Biochemist: The target is a MarR family transcriptional regulator from Actinomycetes, possibly just one domain of it, and the binder is an antibody Fv, numbered sequentially along its heavy (H:) and light (L:) chains.

Target sequence: MDTDERRLTTKEAAAAAGMTPGGWRSMVSRGSGPLPDGRYDERTPWWYESTVQRFKASRRSRGRPRKAE

Starting design: VH: QVQLVQSGAEVKKPGSSVKVSCKASGGSFSSSHISWVRQAPGQGLEWMGRIDPNYGIANYAQKFQGRVTITADKSTSTAYMELSSLRSEDTAVYYCARLEFDSSTSNFYAAYWGQGTLVTVSS VL: DIQMTQSPSSVSASVGDRVTITCRASQGISNFLAWYQQTPGKAPKLLIYAASSLQSGVPSRFSGSGSGTDFTLTISSLQPEDFATYYCQQSFNAPFTFGPGTKVDIK

Co-folded model of the target and the binder:
Amino acid sequence: MDTDERRLTTKEAAAAAGMTPGGWRSMVSRGSGPLPDGRYDERTPWWYESTVQRFKASRRSRGRPRKAE
Amino acid sequence: QVQLVQSGAEVKKPGSSVKVSCKASGGSFSSSHISWVRQAPGQGLEWMGRIDPNYGIANYAQKFQGRVTITADKSTSTAYMELSSLRSEDTAVYYCARLEFDSSTSNFYAAYWGQGTLVTVSS
Amino acid sequence: DIQMTQSPSSVSASVGDRVTITCRASQGISNFLAWYQQTPGKAPKLLIYAASSLQSGVPSRFSGSGSGTDFTLTISSLQPEDFATYYCQQSFNAPFTFGPGTKVDIK
């Protein structure tokens, strides 16, 4: 049976995505990143590990242009 | 001005799949999360999952994990919900809803709803 | 999963009555709660978000209060268009569950 998926704090989510905690927080507060999957309290959000991994993958596929002129 | 228009009612046999569409107009599709919620006849609302169309990130309620797929097509401003291995208890009205995020309260909420799509599963 | 309960399951009321509906969460959810109204045959409509913030275009006779586990929706003077089913929904932890609903019927 499916089990509960690992939940990442801001620090853990940032590390998994290759970002600083401050960078992650700023991105999310602007609405640019994934909405939290949950919270431990009003100020302490968490994300499923799969949410962060899919975000990381989608950024690589649509990240910086690779093409030369 | 934001509108969500869903595909028409469907009648399905047990064991088959259904794919409901939700076309958005007004506002920015890629910056808005879309939730899917169903309501069996005479019953309450049941959250199924949501998608971030910008990144293609979807989450599902555990109850539907493995049977539901939520996708988005930014080029047509359309979200889709596909439910497989249908059973009679999947008979319901299926709604899409657009979430808005309020940064001052750090809350998100379903501000706009589609008209609903009745899916009937009968043998 | 966070379980949401509502009380009462139904209420019979007259136009002009004050109606109070409660919603309880199985764990603390701070103010991460919304209230929706649904009339028969229609999609739900957002009334209240963040427990107490009134959605734009919603009449001021609707109000919400509470934090933590116990929440209240109040209709100060019931109008004919208010006969509907009311749902709470938490947005604290996925899955973002709804309460079972409270039906407000004509007495």
């Amino acid at each position: 049976m499916d089990t509960d998926e690992r939940r990442l704090t801001t620090k853990e989510a940032a590390a998994a995505a290759g970002m600083t905690p401050g960078g992650w927080r700023s991105m999310v507060s602007r609405g640019s990143g994934p909405l939290p999957d949950g919270r431990y309290d009003e100020r302490t959000p968490w994300w499923y590990e799969s949410t962060v991994q899919r975000f990381k993958a989608s950024r690589r596929s649509r990240g910086r242009p690779r093409k030369a002129e | 001005q934001v509108q969500l228009v869903q595909s028409g009612a469907e009648v399905k046999k047990p064991g088959s799949s259904v794919k409901v569409s939700c076309k958005a107009s007004g506002g920015s599709f890629s910056s808005s999360h879309i939730s899917w919620v169903r309501q069996a006849p005479g019953q309450g609302l049941e959250w199924m999952g949501r998608i971030d169309p910008n990144y293609g990130i979807a989450n599902y309620a555990q109850k539907f994990q493995g049977r539901v797929t939520i996708t988005a097509d930014k080029s047509t401003s359309t979200a889709y919900m596909e439910l497989s291995s249908l059973r009679s208890e999947d008979t319901a009205v299926y709604y899409c809803a657009r979430l808005e995020f309020d940064s001052s309260t750090s809350n998100f909420y379903a501000a706009y709803w589609g008209q609903g799509t009745l899916v009937t599963v009968s043998s | 999963d966070i379980q949401m309960t509502q009380s009462p399951s139904s209420v019979s009321a007259s136009v002009g009555d004050r109606v109070t509906i409660t919603c309880r969460a199985s764990q603390g959810i701070s103010n991460f709660l919304a209230w929706y109204q649904q009339t028969p045959g229609k999609a739900p409509k957002l009334l209240i978000y963040a427990a107490s913030s009134l959605q734009s275009g919603v009449p001021s006779r609707f109000s919400g209060s509470g934090s933590g586990t116990d929440f209240t929706l109040t209709i100060s003077s019931l109008q004919p268009e208010d006969f509907a089913t009311y749902y709470c929904q938490q947005s604290f932890n996925a899955p973002f569950t709804f309460g079972p609903g409270t039906k407000v019927d004509i007495k």

Structural biologist: All the structures and binding outcomes here are computed predictions rather than measurements.

Biochemist: What does L:N93F, in CDR-L3, do in the first round?

Structural biologist: The modelled interaction gets much weaker. L:Asn93 lies against target Gly38 and Trp46, hydrogen bonding to Trp46 and the Arg39 backbone. Phenylalanine is bulkier and its ring cannot make those bonds, which may explain the loss, but the mutant has no reliable placement to inspect.

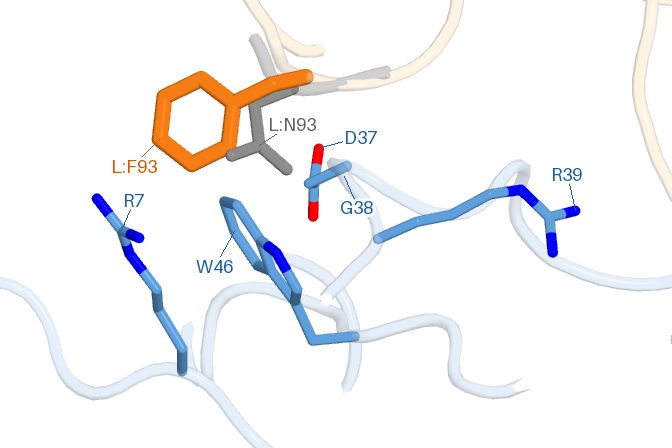
L:N93F near target Gly38, Arg39 and Trp46, with the old side chain gray, the new one orange and target residues blue. Only one of the repeated predictions is pictured each time, with dashes for its possible hydrogen bonds; the text follows the consensus of the predictions, so the two can differ.

Biochemist: How about H:H33Y in CDR-H1?

Structural biologist: That design is expected to be a stronger binder, and it becomes the baseline. Histidine only rests against Leu35, in a target loop. Tyrosine keeps that contact and adds a hydrogen bond to the Leu35 backbone, probably through its hydroxyl.

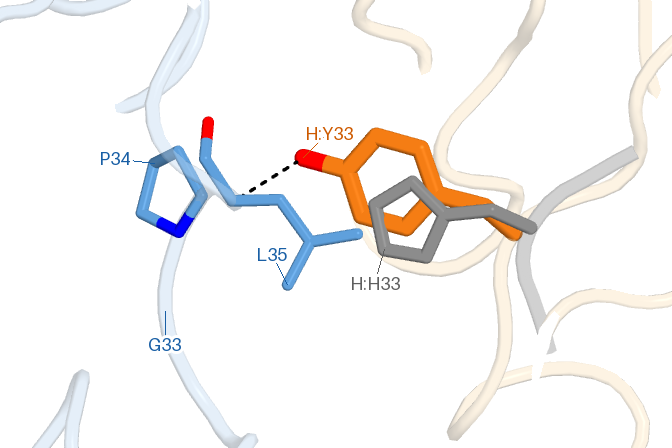
H:H33Y beside target Gly33, Pro34 and Leu35.

Biochemist: What happens with H:G56D in CDR-H2?

Structural biologist: The modelled interaction stays about the same, so the glycine remains. It only grazes target Arg62, whereas aspartate gains a salt bridge and a backbone hydrogen bond with Arg54, on a target helix. Perhaps pairing these charges barely repays the cost of taking water away from them.

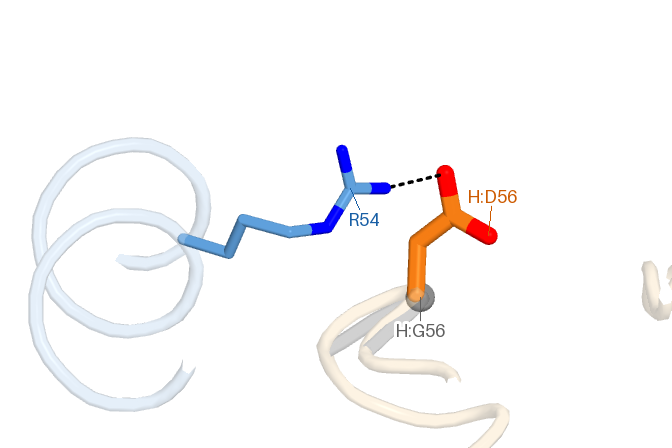
H:G56D with target Arg54.

Biochemist: And an aspartate in CDR-L3, L:F92D?

Structural biologist: We expect a much weaker binder. L:Phe92 sits against target Arg39 and Asp41, and pairs its backbone with that of Arg39. No trustworthy arrangement emerges for the mutant, so I can only infer that losing the broad ring hurts, possibly compounded by a negative charge near Asp41.

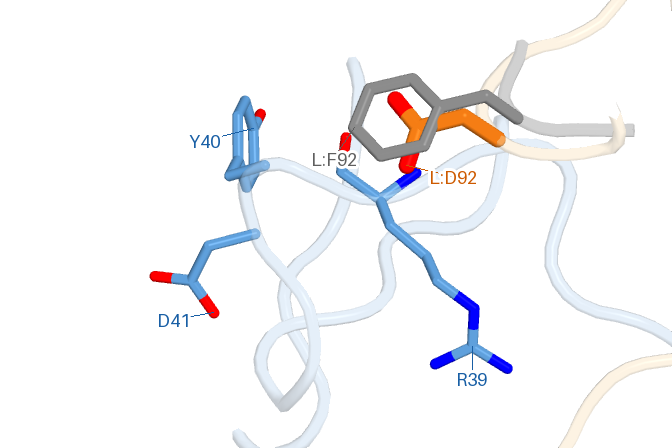
L:F92D alongside target Arg39, Tyr40 and Asp41.

Biochemist: Where does H:I57N, in CDR-H2, take us?

Structural biologist: To a much weaker modelled interaction. Isoleucine nestles against Thr51, Arg54 and Phe55 on the target helix. Asparagine retains only Arg54, and H:Asn54 loses its backbone hydrogen bond to target Arg62. This patch seems to need a hydrophobic side chain, which may also steady the surrounding loop.

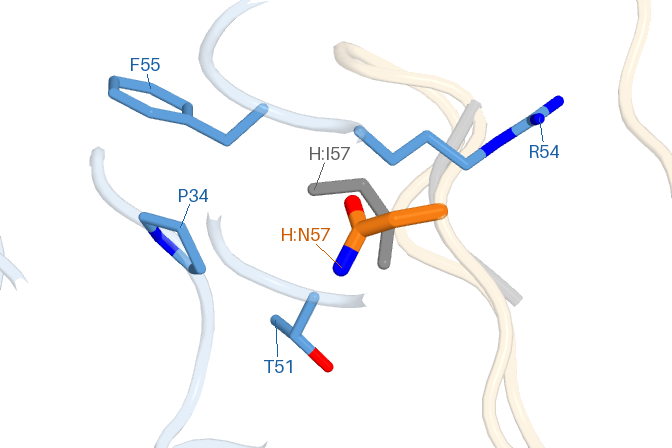
H:I57N facing target Pro34, Thr51, Arg54 and Phe55.

Biochemist: What comes of H:F108S in CDR-H3?

Structural biologist: The modelled interaction gets stronger, and the serine joins H:Tyr33 in the baseline. Phenylalanine presses against target Leu35, while serine hardly reaches it. Less contact doesn't explain a gain by itself, but the ring may be crowding a spot that other binder residues also occupy.

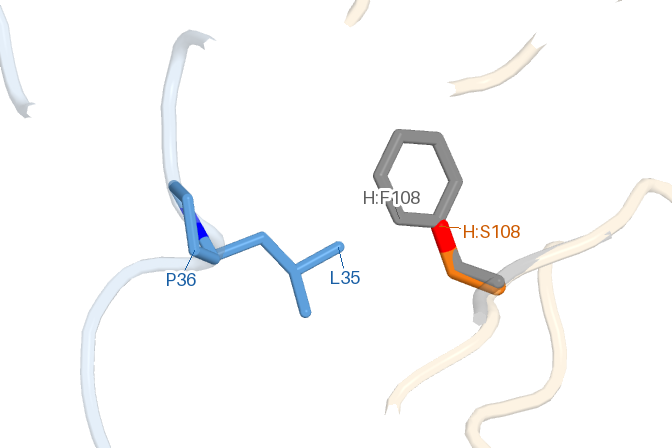
H:F108S near target Leu35 and Pro36.

Biochemist: Further along that loop, what about H:A110I?

Structural biologist: Predicted binding is essentially unchanged, and the alanine stays. Neither residue makes lasting contact with the target, so the extra hydrophobic surface has no partner there. H:Ser106 picks up a backbone hydrogen bond to target Arg39, without evident benefit.

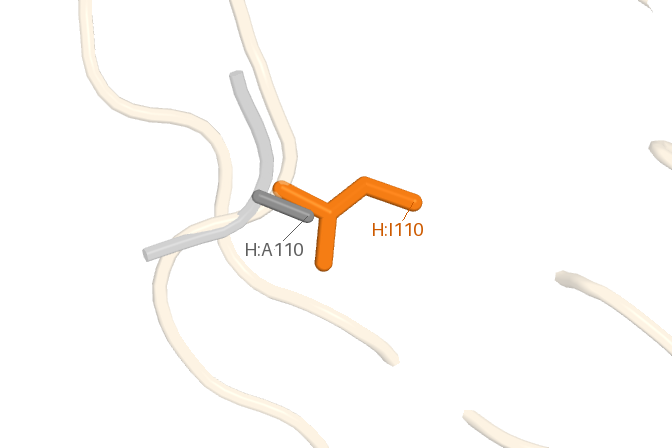
H:A110I, with no target residue close enough to be drawn.

Biochemist: How does L:A94K fare in CDR-L3?

Structural biologist: It is expected to be a much weaker binder. Alanine pairs backbone to backbone with target Asp37. Lysine preserves that bond and reaches target Met1 and Tyr48, while H:Ser108 closes on Leu35. However, hydrogen bonds vanish between L:Asn93 and target Trp46, and between H:Tyr55 and the target Ser32 backbone. Accommodating the long side chain may shift the whole fit.

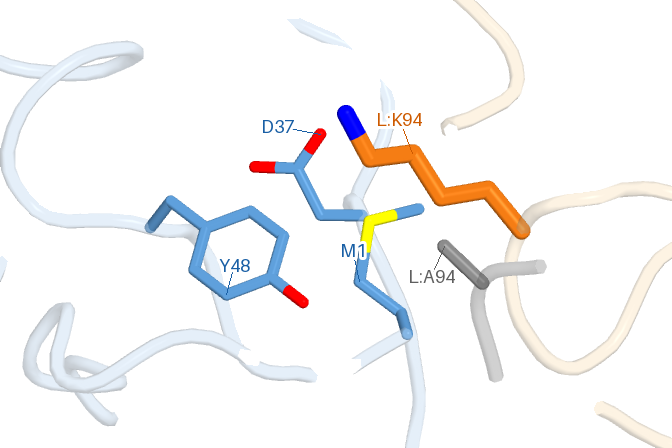
L:A94K among target Met1, Asp37 and Tyr48.

Biochemist: What does this round's mutation, H:S108L, give?

Structural biologist: A much weaker modelled interaction, so serine is retained. Leucine makes fuller contact with target Leu35, but H:Arg50 loses its own contact there, and L:Phe32 comes away from target Glu42. With both leucine and phenylalanine behind serine, I infer that bulk here gets in the way of other contacts.

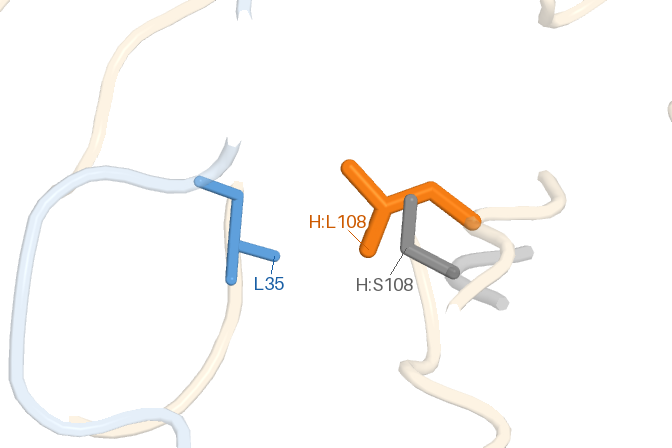
H:S108L next to target Leu35.

Biochemist: What if position 56 takes a positive charge, with H:G56R?

Structural biologist: The modelled interaction hardly changes, and the mutation isn't kept. In the current baseline, glycine makes a backbone hydrogen bond to target Arg54. Arginine has no persistent target contact, so that bond appears dispensable.

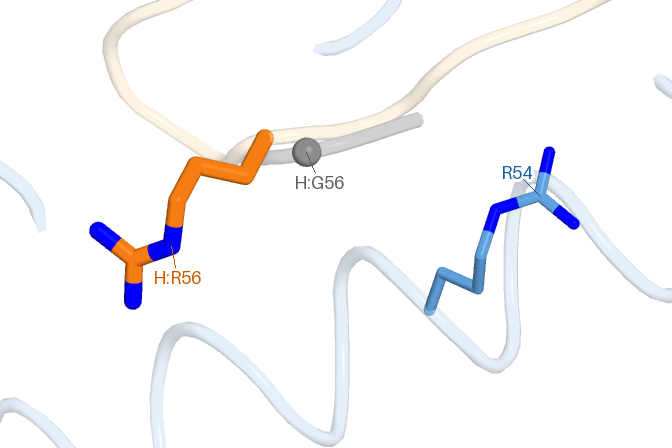
H:G56R in relation to target Arg54.

Biochemist: And H:A58T, also in CDR-H2?

Structural biologist: This one is expected to be a stronger binder and is carried into the baseline. Neither alanine nor threonine touches the target consistently, but H:Asn59 gains a hydrogen bond to target Asp37, and H:Ser108 settles against Leu35. The effect looks indirect; the branched threonine may help hold its neighbours in place.

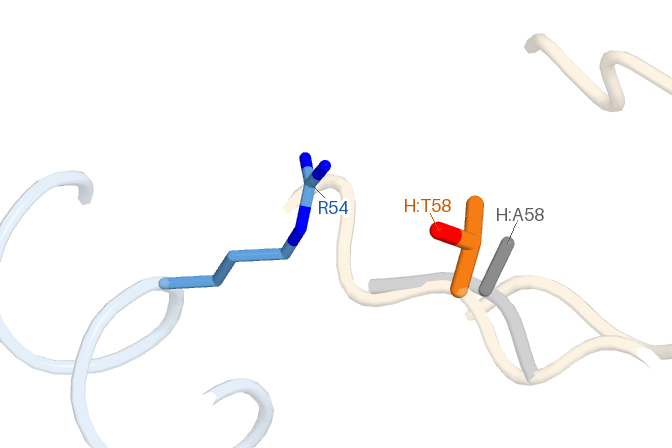
H:A58T with target Arg54.

Biochemist: What is the outcome of H:Y33F?

Structural biologist: The modelled interaction gets much weaker. The ring still lies on target Leu35, but the hydrogen bond to its backbone is gone. New contacts from H:Tyr55 to target Gly33 and from H:Ser106 to Arg39 don't compensate. Only the hydroxyl is removed, and histidine lacks this bond too, so it probably accounts for tyrosine's advantage.

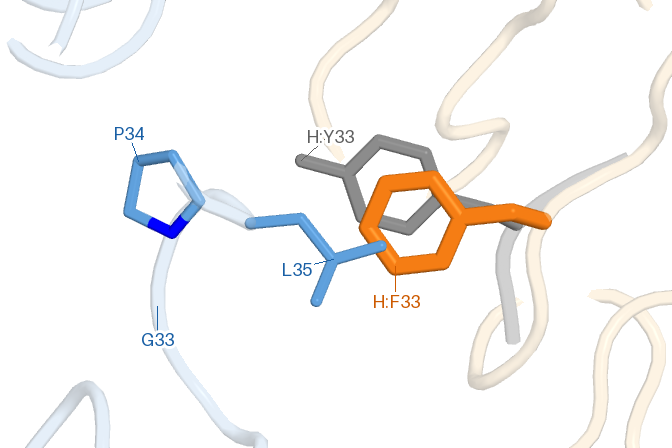
H:Y33F by target Gly33, Pro34 and Leu35.

Biochemist: Back on the light chain, how does L:F92I do?

Structural biologist: A weaker binder is expected, so phenylalanine stays. Isoleucine keeps the backbone pairing and packing with target Arg39 but no longer reaches Asp41. H:Tyr55 gains contact with target Gly33, while the salt bridge from H:Arg50 to Asp37 disappears. Hydrophobicity alone seems insufficient here.

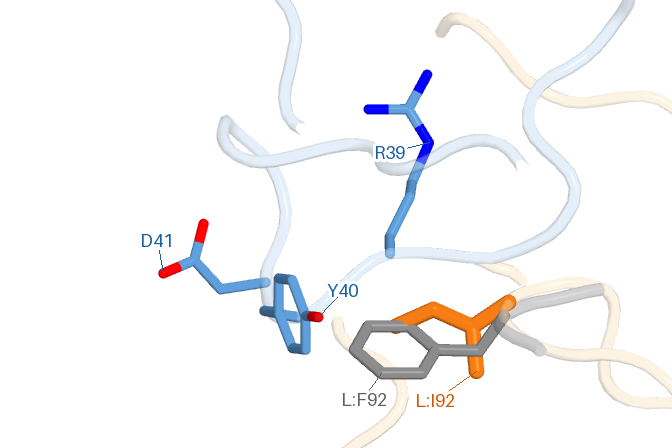
L:F92I with target Arg39, Tyr40 and Asp41.

Biochemist: And leucine there, L:F92L?

Structural biologist: The modelled interaction becomes much weaker than the baseline's. Again the Arg39 contacts survive, while the Asp41 contact and H:Arg50 salt bridge go. In addition, H:Ser108 leaves target Leu35 and L:Ser30 leaves Glu42. Aspartate, isoleucine and leucine all fall short, suggesting that the flat ring matters for spanning Arg39 and Asp41.

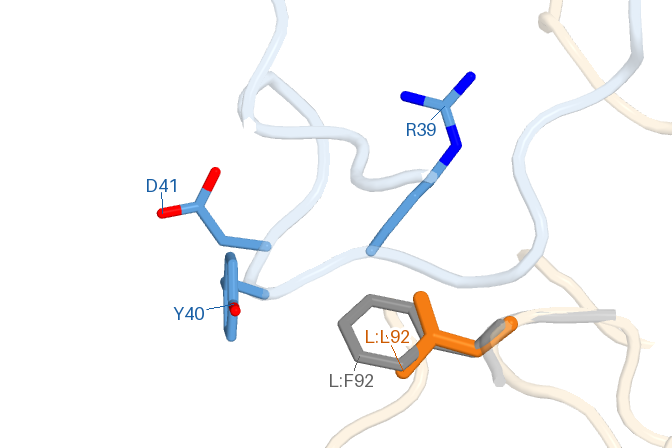
L:F92L against target Arg39, Tyr40 and Asp41.

Biochemist: What does H:G56L do?

Structural biologist: It leaves predicted binding about level, and the baseline stands. Glycine now just brushes target Arg54, and leucine brushes both Arg54 and Arg62, while H:Thr58 gains a hydrogen bond to Arg54. Acidic, basic and hydrophobic replacements all make little difference, as I'd expect at a tolerant edge of the interface.

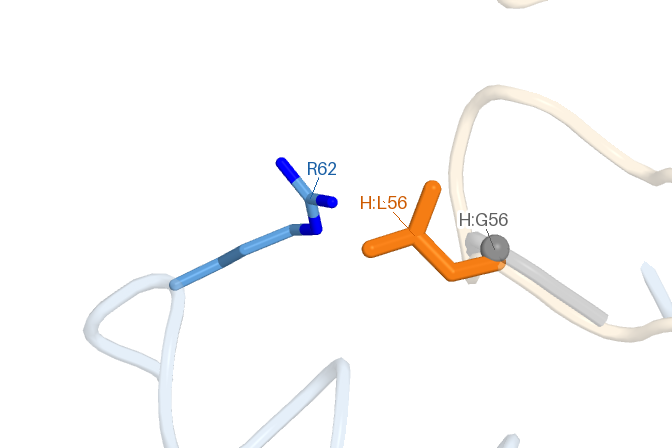
H:G56L near target Arg62.

Biochemist: What about H:R50W, at the start of CDR-H2?

Structural biologist: The modelled interaction is about as strong as before, so arginine stays. It touches target Leu35, hydrogen bonds to the Pro36 backbone and forms a salt bridge with Asp37. Tryptophan keeps only the Leu35 contact, though its large ring may make up the difference. That cautions against blaming the lost salt bridge alone for the position 92 results.

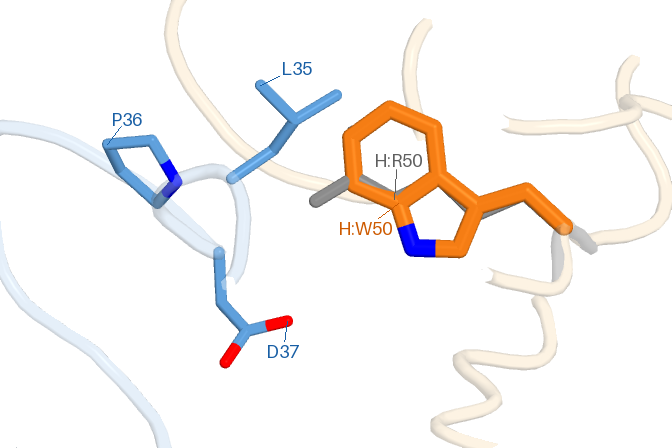
H:R50W beside target Leu35, Pro36 and Asp37.

Biochemist: How does the design respond to L:F96L in CDR-L3?

Structural biologist: It is expected to be a weaker binder, and the mutation is dropped. Phenylalanine lightly touches target Pro36 and Asp37, while leucine has no stable contact. So small a loss explains little; the ring might also support the loops where the heavy and light chains meet.

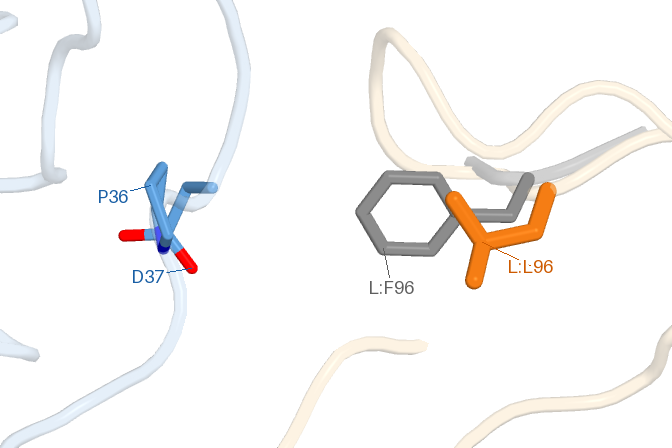
L:F96L near target Pro36 and Asp37.

Biochemist: And H:S106D in CDR-H3?

Structural biologist: There is no appreciable change in the modelled interaction, so serine remains. It skims target Arg39, and aspartate skims Ser29 and Arg39 without forming a salt bridge. Simply placing an acid near an arginine appears to earn little.

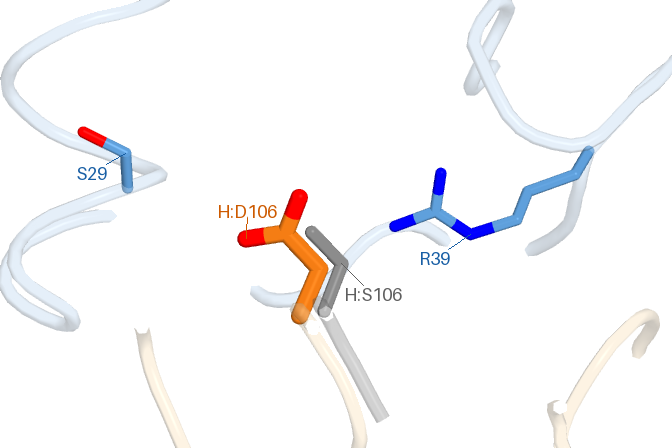
H:S106D with target Ser29 and Arg39.

Biochemist: Which design is best overall?

Structural biologist: The one combining H:H33Y, H:F108S and H:A58T, with the light chain unchanged. It is expected to be a much stronger binder than the starting design, and its interface is predicted with confidence.

Final design: VH: QVQLVQSGAEVKKPGSSVKVSCKASGGSFSSSYISWVRQAPGQGLEWMGRIDPNYGITNYAQKFQGRVTITADKSTSTAYMELSSLRSEDTAVYYCARLEFDSSTSNSYAAYWGQGTLVTVSS VL: DIQMTQSPSSVSASVGDRVTITCRASQGISNFLAWYQQTPGKAPKLLIYAASSLQSGVPSRFSGSGSGTDFTLTISSLQPEDFATYYCQQSFNAPFTFGPGTKVDIK

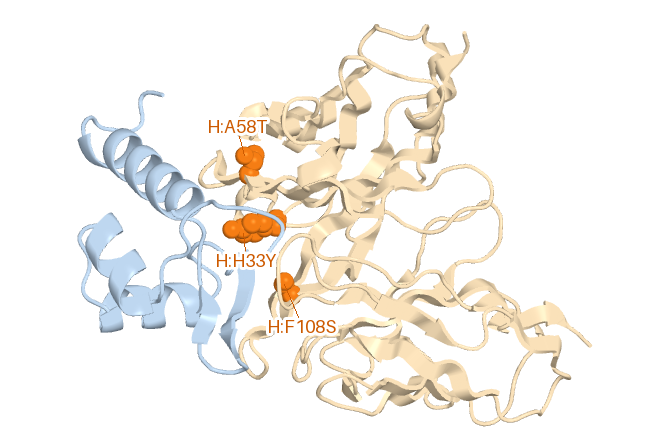
The whole final complex, with the target pale blue, the binder pale orange and side chains that differ from the start as orange spheres.

Biochemist: So what does this target want from a binder?

Structural biologist: Around the loop bearing target Leu35, the predictions favor tyrosine at H:33, supplying both a ring and a bond to the backbone, and a small serine at H:108. H:Phe101 and H:Arg50 also flank Leu35, with tryptophan an acceptable alternative at H:50.

Along the target strand at Asp37 to Asp41, they favor backbone pairing through L:92 and L:94, with an aromatic ring at L:92, polar asparagine at L:93, compact alanine at L:94 and phenylalanine at L:96. On the helix, they favor hydrophobic H:Ile57 against target Thr51, Arg54 and Phe55, with threonine at H:58 apparently helping indirectly. H:Tyr55 and H:Asn54 extend the interface to target Ser58 and Arg62, though neither is varied here.

The predictions argue against bulk at H:108, a ring at L:93, lysine at L:94, asparagine at H:57, and removing either the H:33 hydroxyl or the rings at L:92 and L:96. The mutations at H:56, H:106 and H:110 offer little, even when they add contacts.